The target is a bacterial phosphocarrier protein of the HPr family, a small protein of the kind that relays phosphate during sugar uptake; the sequence below may be one domain of a longer chain. The binder is a nanobody, a single antibody domain that makes its contacts through three loops, CDR1 to CDR3.

Target sequence: MVRFEFLIKDPAGLLPEAAGKLVKEAIHCTSKVRIRKGEKSGDAKLIFHVLSLSAKAGDTLELLVEGEKEQEEAARLKEFAEANM

The site combines helical residues Pro16, Gly20, Val23, Lys24, Ile27, His28, Ile47, Phe48, His49 and Leu51 with loop residues Lys45 and Leu46. It is mostly greasy, with a few basic or polar side chains among the hydrophobic ones. Each verdict on binding below rests on a computed estimate of the interface, and the structures are modelled too; nothing here is measured.

Starting binder, the first parent: EVQLVESGGGLVQPGGSLRLSCAASGRTSSTVAMAWFRQAPGQEREFVAGIIEAVNFILYADSVRGRFTNSRDNSKNTLYLQMNSLRAEDTAVYYCAAGVRVSGINLMDKSSYDYWGQGTLVTVSS

The predicted pose of the binder on its target:
């Protein structure tokens, strides 16, 4: 299992468009991908789970990646999240 | 209950185009997601394209990305699949599917869909 955090930098927070991009990256992973904000968590491959976190600018989210390719997929997700969130 | 009726299939040459329609009726306001799947002989149904209109989330299978366009006309409760640059491997029965469950919906997963149409055959051949 690989875990990493990223900051929501977008002043508008995690709107449907940004959430959709993250979900599309997660869907292409063979690993299980979970996303957390504090005590709230969900499956990062499910758009409504990600939207239900109600993440805002300044919030820190955690991704948890578990699978055969977890190392490379977590690295890809981290780079994507830091560049686009 | 939601009823789905596909139309627009047929025979087309490689490189050609077809537009599939999926007319929805019944309790259509309860639909959360709609998608196209396809099934070639001897194969399982595979995801082609899907949409969650309420959040403008559209997903395509890698094999059709850039060639197929999924769209919905809510005034007619109709889902369209515009298929361009068709190839022989696109030959299949195309099924429309609708899901009404918000929790756990995954557009690519056929188990997310509660209602299915009868299918329309698309044949891509010289």
């Amino acid at each position: 299992m690989v875990r990493f955090e990223f900051l929501i930098k977008d002043p508008a927070g995690l709107l449907p468009e940004a959430a959709g991009k993250l979900v599309k990256e997660a869907i292409h992973c063979t690993s299980k991908v979970r996303i957390r904000k504090g005590e709230k968590s969900g499956d990062a491959k499910l758009i409504f789970h990600v939207l239900s976190l109600s993440a805002k600018a300044g919030d820190t989210l955690e991704l948890l990646v578990e699978g055969e390719k977890e190392q490379e997929e977590a690295a890809r997700l981290k780079e994507f999240a830091e560049a686009n969130m | 209950e939601v009823q789905l009726v596909e139309s627009g299939g047929g025979l087309v040459q490689p490189g050609g185009s077809l537009r599939l329609s999926c007319a929805a009726s019944g309790r259509t306001s309860s639909t959360v997601a709609m998608a196209w799947f396809r099934q070639a002989p001897g194969q399982e149904r595979e995801f082609v394209a899907g949409i969650i209109e309420a959040v403008n989330f559209i997903l395509y299978a890698d094999s059709v990305r850039g060639r197929f366009t999924n769209s919905r006309d809510n005034s007619k409760n109709t889902l369209y699949l515009q298929m361009n640059s068709l190839r022989a491997e696109d030959t299949a029965v195309y099924y429309c599917a609708a899901g009404v469950r918000v929790s756990g919906i995954n557009l690519m997963d056929k188990s997310s869909y509660d209602y299915w149409g009868q299918g329309t055959l698309v044949t891509v051949s010289s």

Both chains are numbered sequentially from their first residue, not by an antibody scheme. In the starting model, the binder's Val32 (CDR1), Ile52 (CDR2), and Val102 and Ile105 (CDR3) all meet the target's Phe48. Phe57 in CDR2 sits among Gly20, Val23, Lys24 and Ile47.

### Isoleucine 52 to leucine, with glycine 104 to proline

This variant carries two mutations. In CDR2, Ile52 rests on the target's Phe48; in CDR3, Gly104 lightly contacts Leu46 and His49. Together the changes are expected to hurt binding, so the parent stays. The model no longer places either new residue reliably. Proline's rigidity may disturb CDR3, but the pair cannot show which mutation is responsible.

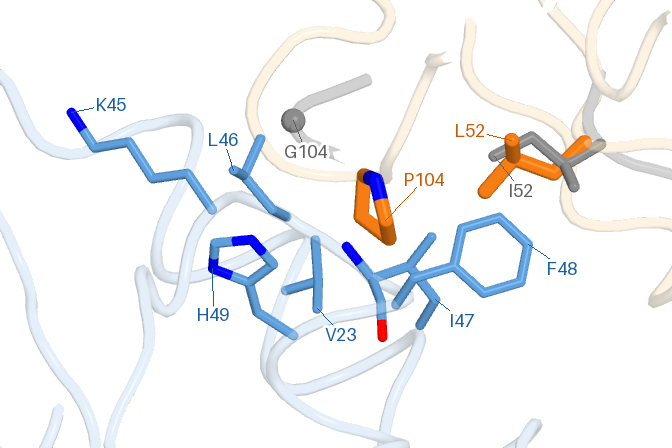
Glycine 104 to proline and isoleucine 52 to leucine, laid onto the parent's pose, with old side chains gray, new ones orange and the target's Val23, Lys45, Leu46, Ile47, Phe48 and His49 blue. Here and below, any dashes link polar atoms that lie close in one sampled model; the discussion ignores those that don't recur across predictions.

### Glycine 104 to aspartate

The same CDR3 glycine, with its slight contact to the target's Leu46 and His49, now becomes aspartate. Predicted binding is improved, and this variant becomes the parent. Asp104 forms a hydrogen bond to the target's His49, while the binder's Ile105 loses its contact with Phe48. The likely gain is a polar partner for the histidine, which glycine, having no side chain, cannot offer.

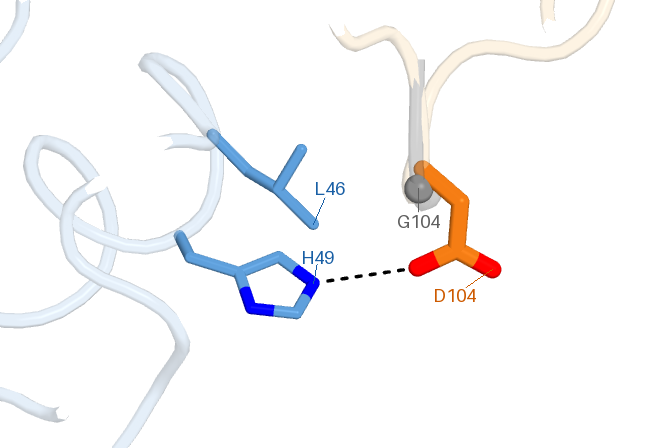
Glycine 104 to aspartate, shown with the target's Leu46 and His49.

### Asparagine 106 to isoleucine

In the new parent, CDR3 residue Asn106 lies against the target's Ile27 and Leu46. Isoleucine is of similar bulk but has no polar group. The mutation is predicted to be severely damaging, and the parent is kept. No dependable contact can be read for Ile106. Although the neighbors are greasy, this position probably needs a polar side chain.

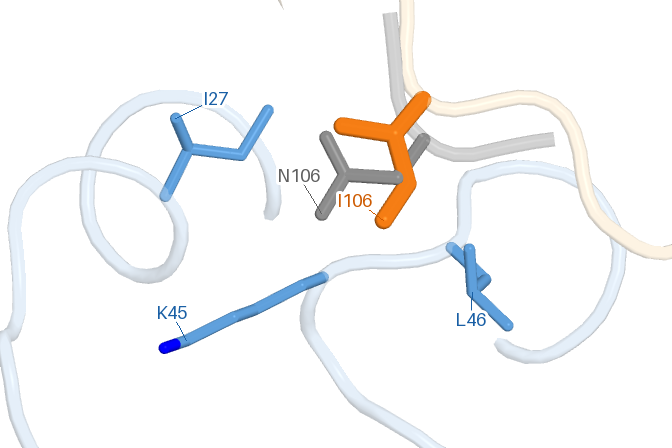
Asparagine 106 to isoleucine, shown with the target's Ile27, Lys45 and Leu46.

### Leucine 59 to glycine

Leu59, near the end of CDR2, packs against the target's Ile27. Glycine removes the entire side chain. Predicted binding is greatly reduced, so Leu59 remains in the parent. The model gives no trustworthy placement for Gly59, and the simplest inference is that the lost hydrophobic contact with Ile27 matters.

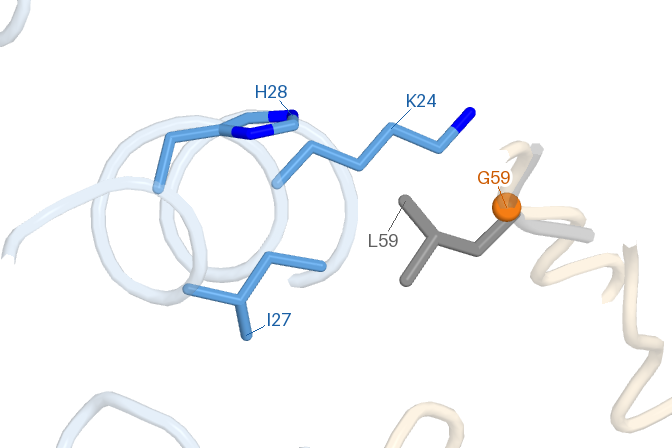
Leucine 59 to glycine, shown with the target's Lys24, Ile27 and His28.

### Aspartate 104 to glutamate

This mutation keeps the negative charge of Asp104, which hydrogen-bonds to the target's His49, but lengthens the side chain by one carbon. It is expected to hurt binding badly, and the parent keeps aspartate. The bond to His49 is not recovered in any reliable pose. Since the charge is the same, the extra length is the likely problem.

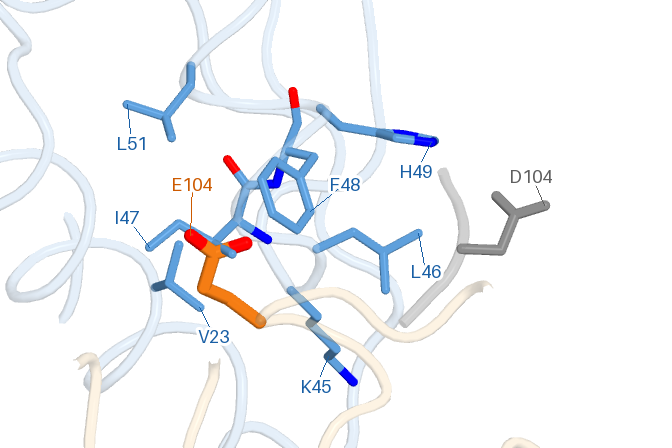
Aspartate 104 to glutamate, laid onto the parent's pose, with the target's Val23, Lys45, Leu46, Ile47, Phe48, His49 and Leu51.

### Isoleucine 52 to threonine

Here Ile52 in CDR2, which rests on the target's Phe48, changes alone. Threonine is smaller and carries a hydroxyl group. The mutation is predicted to be highly damaging, and the parent does not change. Thr52 has no settled position against the target. Less greasy surface facing the aromatic Phe48 is the probable cause.

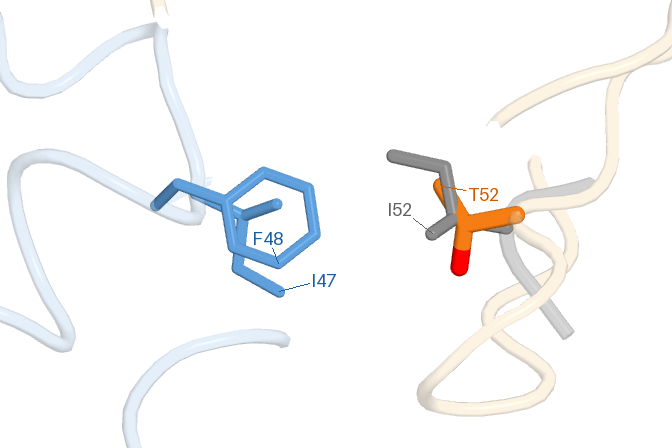
Isoleucine 52 to threonine, laid onto the parent's pose, with the target's Ile47 and Phe48.

### Asparagine 106 to aspartate

Asn106, in contact with the target's Ile27 and Leu46, becomes aspartate, a side chain of nearly the same size that adds a negative charge. Predicted binding is essentially unchanged, so the mutation is tolerated but not carried forward. Asp106 still packs against Leu46 but leaves Ile27, and the binder's Met108 also loses Ile27. Retained polarity may explain the tolerance.

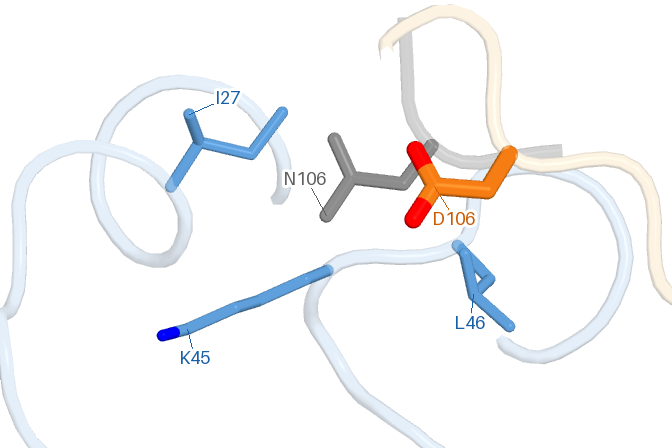
Asparagine 106 to aspartate, shown with the target's Ile27, Lys45 and Leu46.

### Isoleucine 52 to valine, with asparagine 106 to leucine

Two positions change at once: Ile52, against the target's Phe48, loses one carbon as valine, and Asn106, against Ile27 and Leu46, becomes hydrophobic leucine. Predicted binding is reduced, and the parent stands. Neither new residue has a pose firm enough to interpret. The loss of polarity at 106 may contribute, but the two effects cannot be separated.

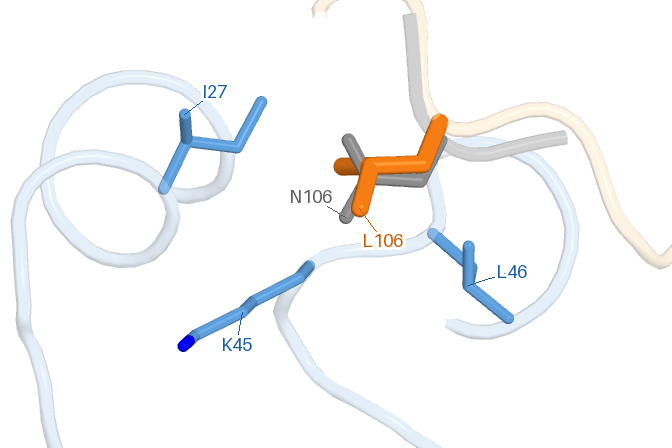
Asparagine 106 to leucine, one of this variant's two mutations, shown with the target's Ile27, Lys45 and Leu46.

### Phenylalanine 57 to glutamate

Phe57 is the broadest CDR2 contact, touching the target's Gly20, Val23, Lys24 and Ile47. Glutamate replaces its aromatic ring with a charged chain. The variant is predicted to bind far less well, and Phe57 stays. The model does not settle on a placement for Glu57. A charge is probably a poor substitute for a ring among hydrophobic neighbors, even with Lys24 close by.

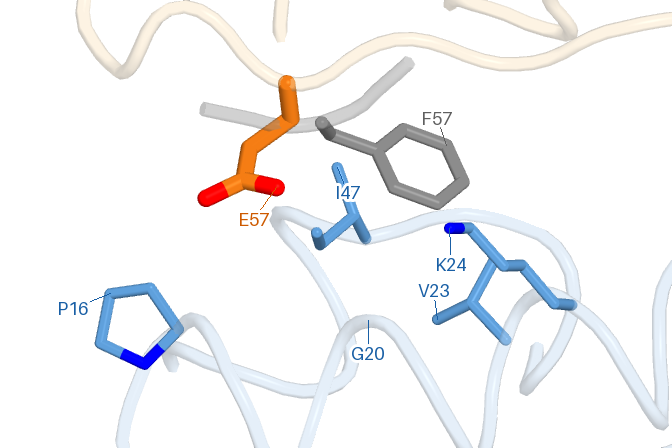
Phenylalanine 57 to glutamate, laid onto the parent's pose, with the target's Pro16, Gly20, Val23, Lys24 and Ile47.

### Serine 103 to aspartate

In CDR3, Ser103 reaches the target's His49 through a hydrogen bond from its backbone, not its side chain. Aspartate adds a negative charge here. The change leaves predicted binding about where it was, and the parent is retained. Asp103 keeps no lasting contact with the target, which suggests that the backbone bond contributes little to the prediction.

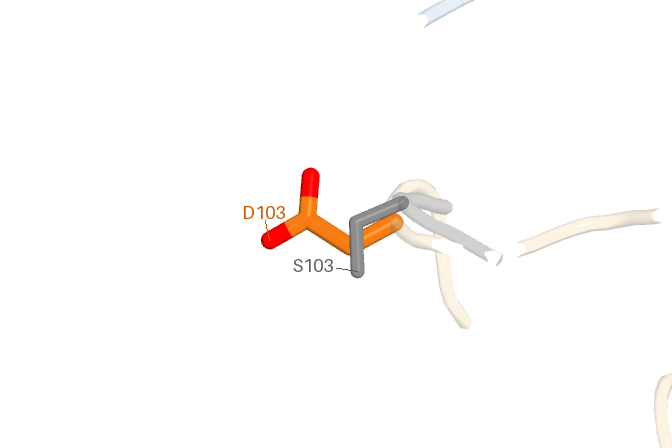
Serine 103 to aspartate, with no target residue close enough to be drawn.

### Isoleucine 58 to phenylalanine, with leucine 59 to tyrosine

These neighboring CDR2 mutations both introduce aromatic rings. Ile58 makes a backbone hydrogen bond to the target's Lys24, and Leu59 packs against Ile27. The pair is expected to hurt, so neither is adopted. Contacts for Phe58 and Tyr59 cannot be assigned with confidence. Added bulk may fit poorly here, though the fault could lie with either residue.

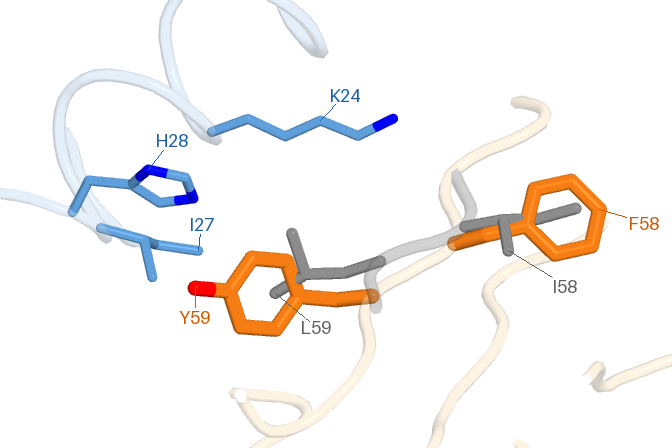
Leucine 59 to tyrosine and isoleucine 58 to phenylalanine, shown with the target's Lys24, Ile27 and His28.

### Phenylalanine 57 to aspartate

Phe57, amid the target's Gly20, Val23, Lys24 and Ile47, is now replaced by aspartate, an acid shorter than glutamate. A large loss of binding is predicted, and the parent keeps its phenylalanine. Again, no reliable contact replaces those of the ring. As with glutamate, a small charged group probably cannot cover this hydrophobic surface.

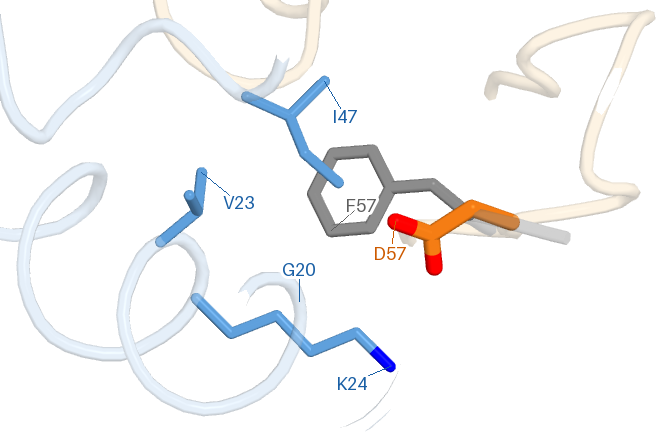
Phenylalanine 57 to aspartate, laid onto the parent's pose, with the target's Gly20, Val23, Lys24 and Ile47.

### Asparagine 106 to aspartate, with leucine 107 to tyrosine

Aspartate returns at 106, where Asn106 contacts the target's Ile27 and Leu46, now joined by tyrosine at 107, where Leu107 only grazes Ile27. Together they are predicted to be damaging, and the parent is unchanged. Neither residue is placed with certainty. Because aspartate 106 alone is tolerated, suspicion falls on the larger Tyr107 or on the combination.

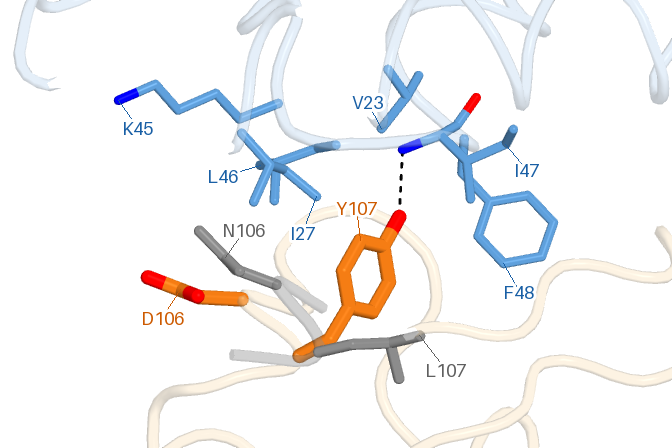
Asparagine 106 to aspartate and leucine 107 to tyrosine, shown with the target's Val23, Ile27, Lys45, Leu46, Ile47 and Phe48.

### Valine 102 to arginine, with methionine 108 to arginine

Two hydrophobic CDR3 residues become long and positively charged. Val102 packs against the target's Phe48, and Met108 against Ile27 and His28. The pair is predicted to be advantageous, and both arginines enter the parent. Yet the contacts shrink: Arg102 only brushes Phe48, and Arg108 keeps Ile27 but loses His28. They do not explain the gain, nor show which arginine provides it.

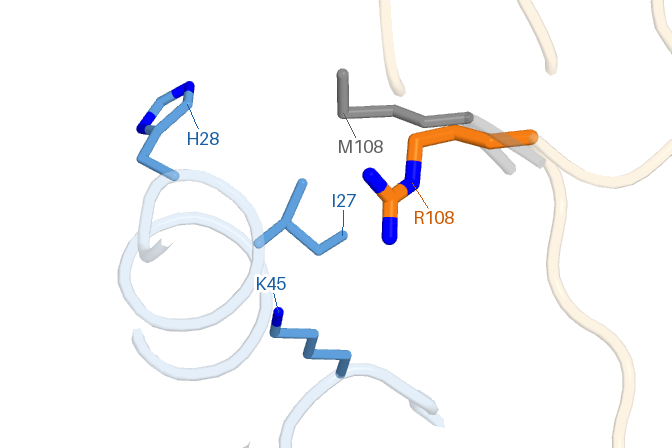
Methionine 108 to arginine, one of this variant's two mutations, shown with the target's Ile27, His28 and Lys45.

### Isoleucine 52 to threonine, with leucine 59 to glutamine

Both mutations make CDR2 more polar. In the parent, Ile52 lies on the target's Phe48 and Leu59 on Ile27. Predicted binding drops sharply, and the parent holds. Neither Thr52 nor Gln59 has a dependable pose. Threonine 52 is already damaging alone, so glutamine's share is unclear; lost hydrophobic contact is the likely theme.

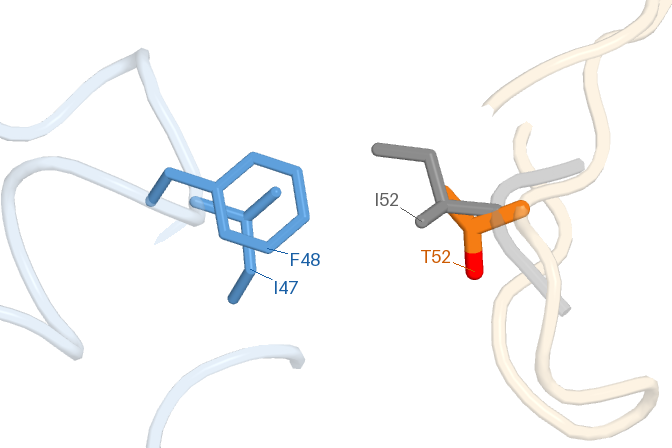
Isoleucine 52 to threonine, one of this variant's two mutations, laid onto the parent's pose, with the target's Ile47 and Phe48.

### Isoleucine 105 to leucine

In the current parent, CDR3 residue Ile105 again packs against the target's Phe48. Leucine has the same size and greasiness but branches at a different point. The mutation is expected to help, and it is carried forward. Leu105 touches the same Phe48, so the listed contacts do not account for the gain; a better fit of the differently shaped side chain is only a possibility.

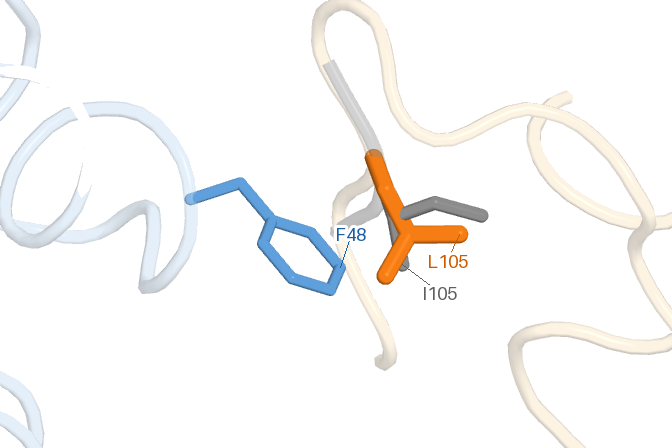
Isoleucine 105 to leucine, shown with the target's Phe48.

The best design therefore combines arginine 102, aspartate 104, leucine 105 and arginine 108, and its predicted binding is far better than that of the starting design.

Final binder: EVQLVESGGGLVQPGGSLRLSCAASGRTSSTVAMAWFRQAPGQEREFVAGIIEAVNFILYADSVRGRFTNSRDNSKNTLYLQMNSLRAEDTAVYYCAAGVRRSDLNLRDKSSYDYWGQGTLVTVSS

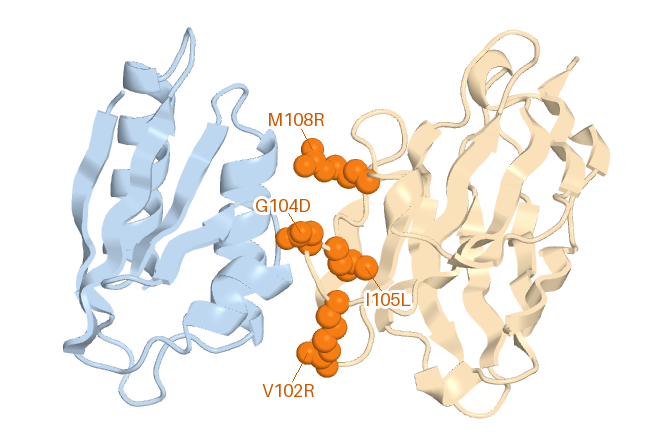
The whole final complex, with the target pale blue, the binder pale orange and the side chains that differ from the start shown as orange spheres.

### What this target wants from a binder

The predictions favor a hydrophobic CDR2 face. Phe57 should stay aromatic, since both acids tried there are strongly damaging despite the nearby target Lys24. Ile52, on the target's Phe48, should stay greasy: threonine alone is very costly, while leucine and valine were tried only alongside other mutations and remain unresolved. Leu59 should keep its hydrophobic side chain against Ile27; glycine fails clearly, while tyrosine and glutamine were tested only in pairs.

CDR3 needs more precise chemistry. At 104, aspartate suits the target's His49, whereas the longer glutamate does not. Position 106 favors a polar side chain of asparagine's size, with aspartate tolerated and isoleucine strongly damaging. Leucine is the better choice at 105, facing Phe48. Arginines at 102 and 108 are favored as a pair, with their separate contributions unknown. Serine 103 appears open to change, while a bulky ring at 107 is a risk not yet tested alone. Val32 and Val55 also contact the target in the final model, but were never varied, so their importance remains an open question.